The target was the endoribonuclease YbeY from Alkalilimnicola ehrlichii.

Target sequence: MTAAVNDAPALDLEVQYVVAWRAGLPPEAAFRRWVSAALAAGGHTGPAALAVRVVDKAEGRRLNHDYRGRDYPTNVLSFPFEAPPGLDEPLPELGDLVICAPVVEREAREQGKPEADHWAHLVVHGVLHLLGYDHEAAEEAEAMEGLERRILAGLGIADPYRLDEQ

Starting minibinder sequence: QIISSSYLSLYRKFGIRHLRKIFGSSKYGKKPDKVMKKYGLPPEKYSFKEKIELIAEKMAENVKVKV

Co-folded model of the target and the binder:
């Protein structure tokens, strides 16, 4: 009884704002809401821990180049945590997200959507990657996108994959 | 190179943060020595802090990234 339940699973979320500004960026409560929605719908049970690092274009470009060989800033990089060998128990650490704020702002403007909606989509997308979802194969992509649409709909956010939204 | 150093520093910092939580918890048994041995590192030569940093560096050698 006491060994089976401590409380509802806790989310240990750290948001690192490593840009020169905060105005217009989502507050920590918004990130927490989006991450929690993705964890629940993504089938994660138990405690969870991750960081979200909000970066500028220079750091975003550098990281995308260093980790993917692409010399431009991308919107989100997901770094899944892989436990080192020799640990026998499940761990709450999921990994970390790096999100490039200027890229998110530009993409939202180009797509004619609210910035907050685009932030939410990218956070949900990144968390699903941390949970092991992928989109390399067409079947994987369809499943992952379907889950993203459901999570975002539950948050009141328009389908990011809908065609003809011009 | 400066880019390479920055690269290792970020992922290493993420790893150090996670490992400190894991090995600092009495619930998980505090087994950095077991992990050190699995990486082929002699745990008796290092302090707890050094063990965490070395494990984080080993993890960083196999970093994965998704977009």
């Amino acid at each position: 009884m006491t060994a089976a339940v401590n409380d509802a699973p806790a989310l240990d979320l750290e948001v690192q704002y490593v840009v020169a500004w905060r105005a217009g960026l989502p507050p920590e409560a918004a990130f927490r809401r989006w991450v929690s929605a993705a964890l629940a719908a993504g089938g994660h049970t138990g405690p969870a821990a991750l960081a979200v690092r909000v970066v500028d274009k220079a750091e975003g470009r550098r990281l995308n180049h260093d980790y993917r060989g692409r010399d431009y800033p991308t919107n989100v990089l997901s770094f899944p945590f892989e436990a080192p060998p020799g640990l026998d128990e499940p761990l709450p650490e999921l990994g970390d997200l790096v999100i490039c704020a200027p890229v998110v702002e530009r993409e939202a403007r180009e797509q004619g959507k609210p910035e907050a909606d685009h932030w939410a989509h990218l956070v949900v997308h990144g968390v699903l990657h941390l949970l092991g979802y992928d989109h390399e194969a067409a079947e994987e992509a369809e499943a992952m996108e379907g889950l993203e649409r459901r999570i975002l709909a539950g948050l009141g956010i328009a389908d990011p994959y809908r065609l003809d939204e011009q | 190179q400066i880019i390479s150093s920055s690269y290792l520093s970020l992922y290493r910092k993420f790893g150090i943060r996670h490992l400190r939580k894991i090995f600092g918890s009495s619930k998980y048994g505090k087994k950095p020595d077991k992990v050190m041995k699995k990486y082929g590192l002699p745990p008796e030569k290092y302090s707890f802090k050094e063990k965490i940093e070395l494990i984080a560096e080993k993890m960083a050698e196999n970093v994965k990234v998704k977009v």

All structures and binding effects described here, however plausible, were computed rather than measured.

The first candidate placed alanine in the binder in place of Ser6, glutamate in place of His18 and tyrosine in place of Phe23. Ser6 had hydrogen-bonded to target Arg62 and His18 to target Asp96, while Phe23 had touched target Leu87. Predicted affinity decreased. No reliable binding mode emerged, although Glu18 may have been repelled by the target's acidic Glu93 and Asp96.

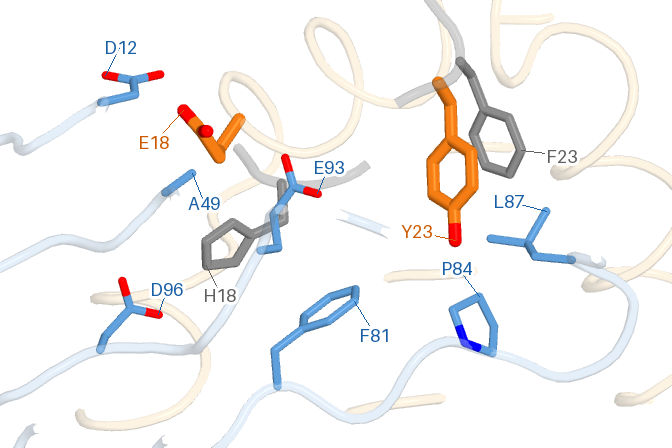
Glutamate in place of His18 and tyrosine in place of Phe23, overlaid on the earlier pose near target Leu87, Glu93 and Asp96, with old side chains gray, new ones orange and target residues blue. Throughout, dashed lines are the polar contacts of just the one model drawn; the text follows the consensus of the predictions, so the two can differ.

The second candidate carried phenylalanine in place of Lys34 and leucine in place of Lys66. Lys34 had formed a salt bridge with target Asp88, and Lys66 with target Asp134 and Glu136. The pair was computed to be unfavorable. Phe34 found no stable partner, while Leu66 kept a backbone hydrogen bond to target Ser78. Losing salt bridges at both sites may have been responsible.

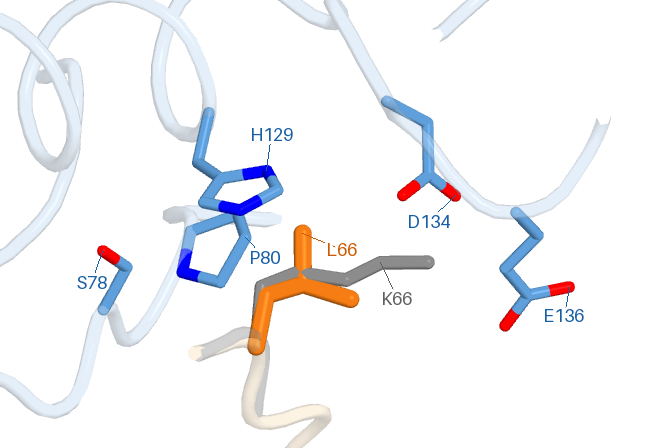
Leucine in place of Lys66, near target Ser78, Asp134 and Glu136.

Next came arginine in place of His18 and tyrosine in place of Lys66, both former partners of target carboxylates. Predicted affinity was essentially unchanged. Arg18 formed a salt bridge with target Asp96 and Tyr66 lay against target Pro80 and His129, possibly offsetting the lost lysine charge pairs.

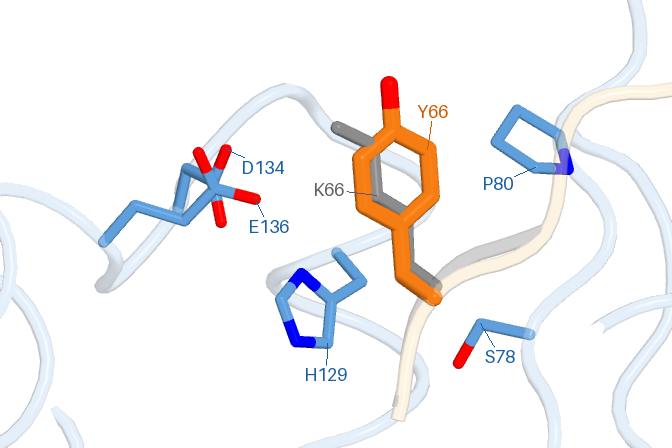
Tyrosine in place of Lys66, near target Pro80 and His129.

The fourth candidate had valine in place of Tyr7, tyrosine in place of Arg17 and tyrosine in place of Val67. The original residues had contacted, respectively, target Asp66 and Tyr67, target Glu14 and Asp96, and target Arg68 and a histidine cluster. The set was predicted to be tolerated. Most partners were retained, with Tyr17 hydrogen-bonding to target Glu14, which probably limited the effect.

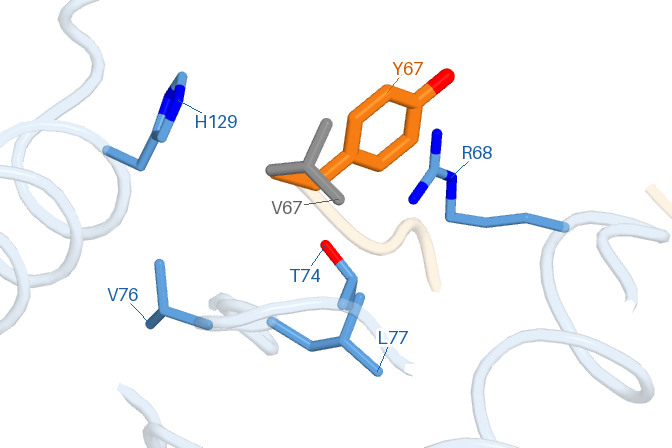
Tyrosine in place of Val67, near target Arg68 and His129.

The fifth combined methionine in place of Arg17, glutamate in place of Ile55 and leucine in place of Lys66. Both basic residues had formed salt bridges, and Ile55 had rested on target Pro84. Predicted affinity fell sharply. The complex could not be modelled with confidence; lost charge pairs and a carboxylate beside the nonpolar proline were plausible causes.

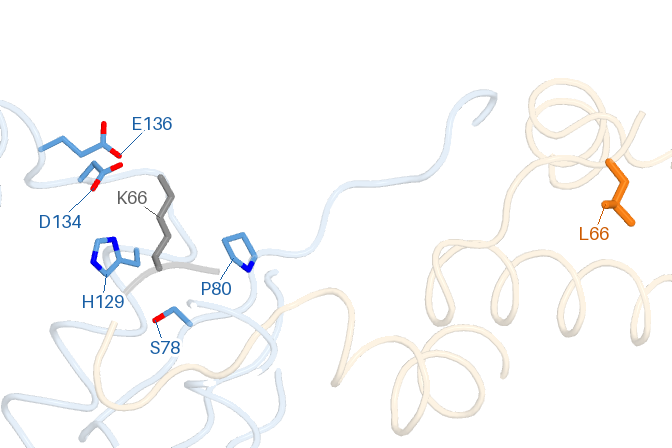
Leucine in place of Lys66, overlaid on the earlier pose near target Asp134 and Glu136.

Glutamate in place of Tyr7 and methionine in place of Val63 altered two binder residues that had touched target Tyr67. Predicted affinity stayed about level. Glu7 made no lasting contact, but binder Met63 and Phe14 reached target Phe79, perhaps in compensation.

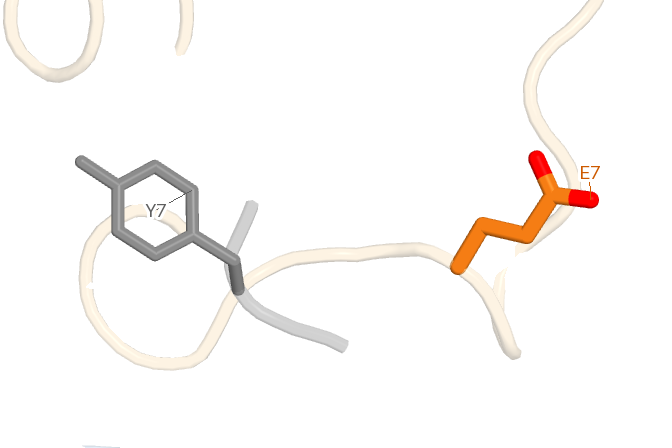
Glutamate in place of Tyr7, with the old binder overlaid on the new pose.

The seventh candidate had proline in place of Leu10, which had packed against target Arg53 and Leu63, and threonine in place of Val63, a neighbor of target Tyr67. It was a poorer predicted binder. Pro10 lost steady contact, and Thr63 only grazed target Phe79 and Pro80. Reduced nonpolar packing was a likely cause, and proline may also have disturbed the first helix.

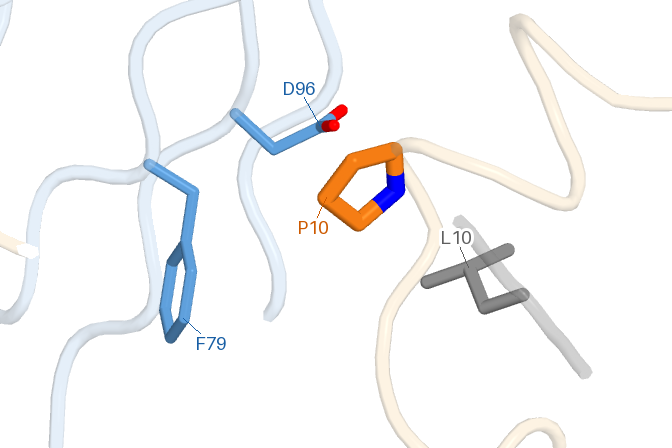
Proline in place of Leu10, near target Phe79 and Asp96, with the old binder overlaid on the new pose.

The eighth, still built on the starting sequence, had alanine in place of Gly15 and arginine in place of Lys21, both in the first helix. Gly15 had lacked a target partner, and Lys21 had paired with target Asp12. Predicted affinity increased greatly, making this the best design so far. Arg21 bridged target Asp12 and Glu93, while Ala15 made no steady contact but may have stabilized the helix. Their contributions were not separated, and both were carried forward.

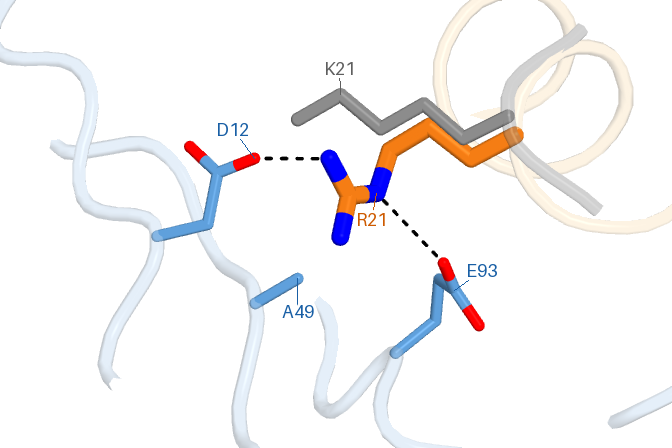
Arginine in place of Lys21, near target Asp12 and Glu93.

The ninth added isoleucine in place of Leu10, glutamate in place of Arg12 and threonine in place of Ser47. Only Leu10 had consistently touched the target, at Arg53 and Leu63. The combination was predicted to be advantageous and became the best design so far. Ile10 kept those partners and added target Tyr67 and Phe79, suggesting a better fit to this largely nonpolar patch. Glu12 and Thr47 stayed off the interface, though indirect contributions remained possible.

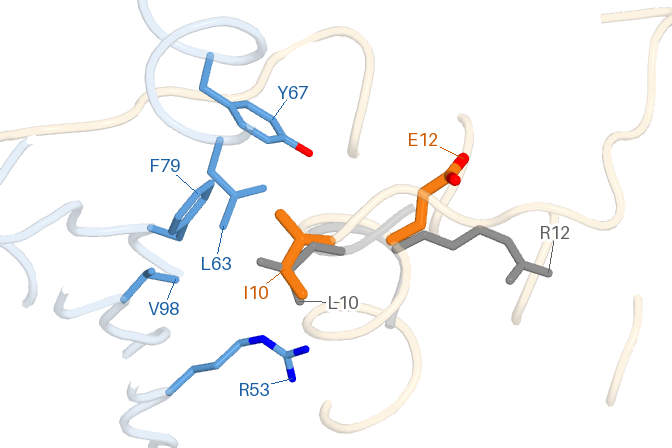
Isoleucine in place of Leu10 and glutamate in place of Arg12, with target Arg53, Leu63, Tyr67 and Phe79.

On that background, lysine in place of Arg21 was combined with histidine in place of Lys30. Arg21 had paired with target Asp12 and Glu93, and Lys30 with target Glu89. Predicted affinity hardly moved, and neither mutation was kept. Lys21 retained the bridge to target Asp12, and His30 touched target Leu87. Arginine's extra bridge thus seemed dispensable, hinting that Ala15 had contributed to the earlier gain.

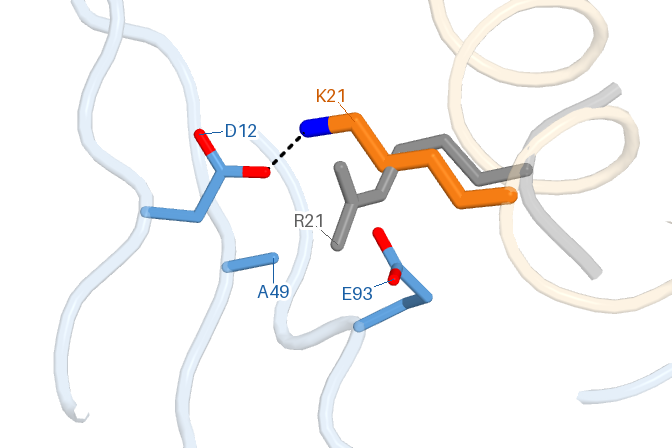
Lysine in place of Arg21, near target Asp12 and Glu93.

The eleventh candidate had aspartate in place of Tyr11, which had lain against target Tyr67, and alanine in place of Met59, which had contacted target Phe81 and Pro84 from the third helix. The pair was predicted to be severely damaging. No dependable pose was obtained, but either mutation could have removed important hydrophobic packing.

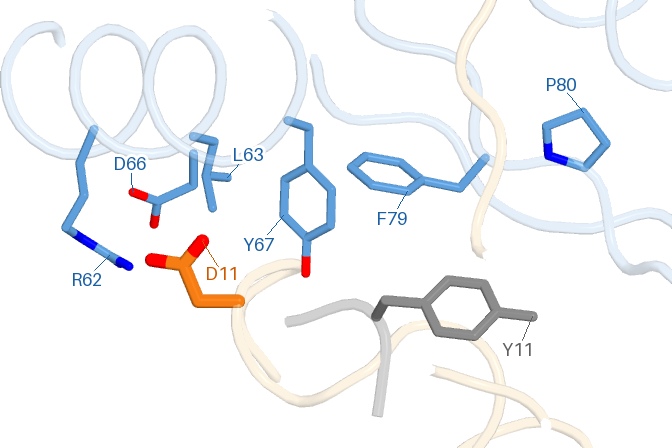
Aspartate in place of Tyr11, overlaid on the earlier pose near target Asp66, Tyr67 and Phe79.

The twelfth repeated both mutations and added methionine in place of Val63, which had touched target Tyr67 and Phe79. Predicted affinity was again far lower than for the best design so far. The binding mode remained uncertain, and the longer side chain apparently could not compensate.

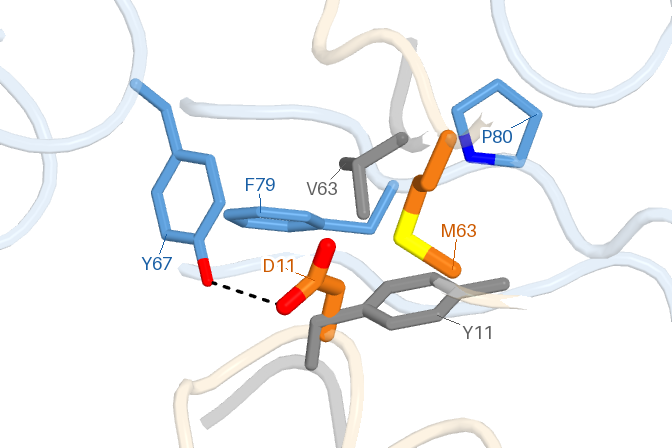
Aspartate in place of Tyr11 and methionine in place of Val63, near target Tyr67 and Phe79.

The thirteenth kept Met59 and carried only aspartate in place of Tyr11 and methionine in place of Val63, both at contacts with target Tyr67. It too was a much poorer predicted binder. Asp11 hydrogen-bonded to target Tyr67, and Met63 touched target Phe79. Because Met63 had been tolerated in an earlier combination, Asp11 was the likelier cause, perhaps through the cost of burying a charge against aromatic rings.

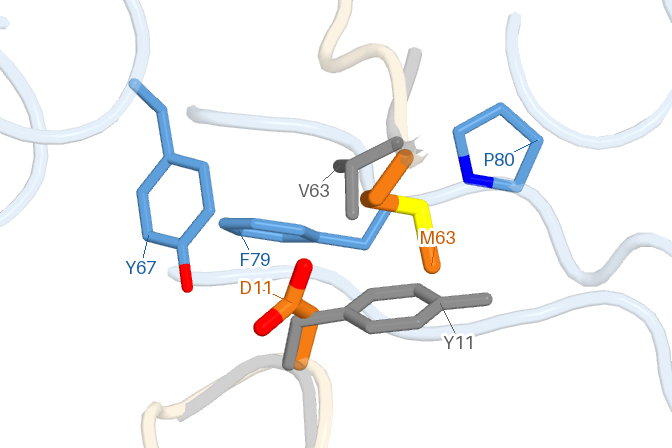
Aspartate in place of Tyr11 and methionine in place of Val63, with target Tyr67, Phe79 and Pro80.

The next candidate had alanine in place of both Leu8, which had no steady partner, and Lys38, which had touched target Pro85. The mutations were computed to be neutral and were not retained. Ala8 stayed off the interface and Ala38 still reached the proline, so that contact apparently needed neither length nor charge.

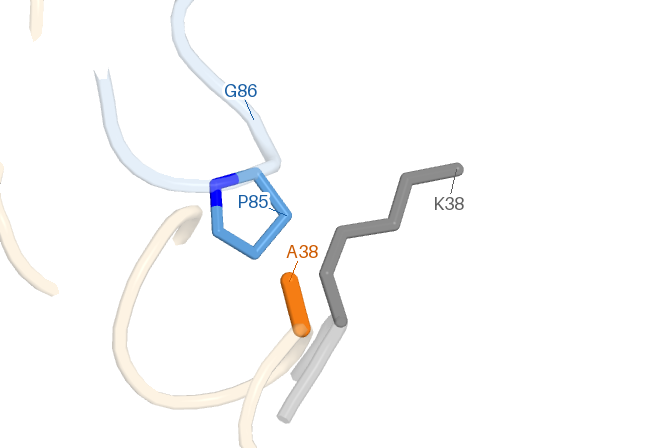
Alanine in place of Lys38, near target Pro85 and Gly86.

Alanine in place of Lys38 was then paired with tyrosine in place of Ile10, which had sat among target Arg53, Leu63, Tyr67 and Phe79. Predicted affinity decreased steeply. Ala38 again touched target Pro85. Tyr10 gained target Asp96 and Val98, but binder Phe14 lost target Arg53 and Val98. Since Ala38 had been tolerated, the bulky ring probably did the harm by displacing Phe14.

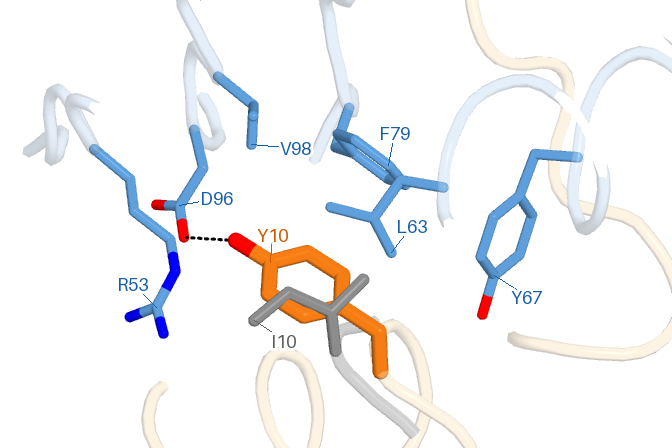
Tyrosine in place of Ile10, near target Arg53, Asp96 and Val98.

The sixteenth candidate had tryptophan in place of Tyr28, methionine in place of Val65 and tyrosine in place of Val67. Tyr28 had lacked stable contact in this background, while both valines had touched target Arg68. The set was computed to be unfavorable. Trp28 reached target Leu87, Glu89 and Leu91, and Met65 kept its partners, but binder Tyr67 lacked the backbone bond to target His125. That loss had been tolerated earlier, so the contacts gave no clear explanation.

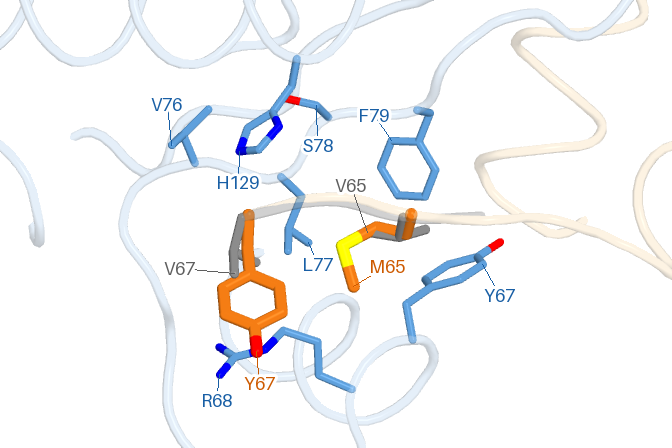
Methionine in place of Val65 and tyrosine in place of Val67, near target Arg68, Leu77, Phe79 and His129.

The best design overall was the ninth candidate, a far better predicted binder than the start, with a confidently modelled interface. It carried isoleucine in place of Leu10, glutamate in place of Arg12, alanine in place of Gly15, arginine in place of Lys21 and threonine in place of Ser47.

Final sequence: QIISSSYLSIYEKFAIRHLRRIFGSSKYGKKPDKVMKKYGLPPEKYTFKEKIELIAEKMAENVKVKV

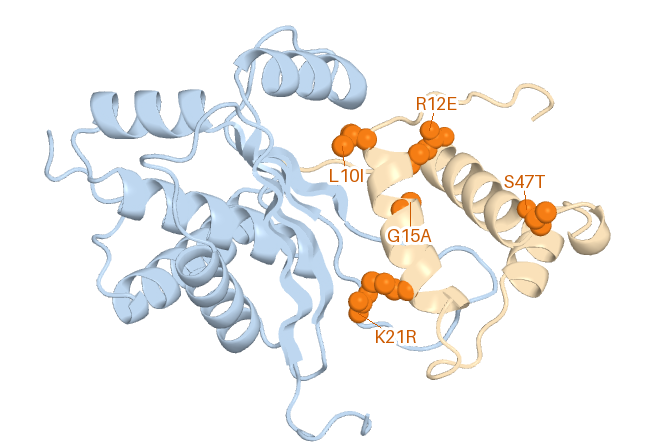
The final complex, with the target pale blue, the binder pale orange and side chains that differ from the start as orange spheres.

Overall, the predictions favored a first helix with a medium-sized aliphatic residue at position 10 and aromatic residues at 11 and 14, covering target Arg53, Leu63, Tyr67, Phe79 and Val98. They also favored alanine at 15 together with basic or hydrogen-bonding side chains at 17, 18 and 21, facing target Asp12, Glu14, Glu93 and Asp96. Hydrophobic binder residues at 22, 23, 35, 39, 55 and 59 held the target loop from Phe81 to Leu87. In the binder's tail, Val63 and Val65 covered target Tyr67 and Phe79, while the backbone bonded to target Ser78, His125, His129 and His135. Although every mutation was assessed in combination, the predictions argued against proline or a bulky ring at binder position 10, acidic residues at 11, 18 or 55, and removing the salt bridges of Lys66 together with those of Arg17 or Lys34.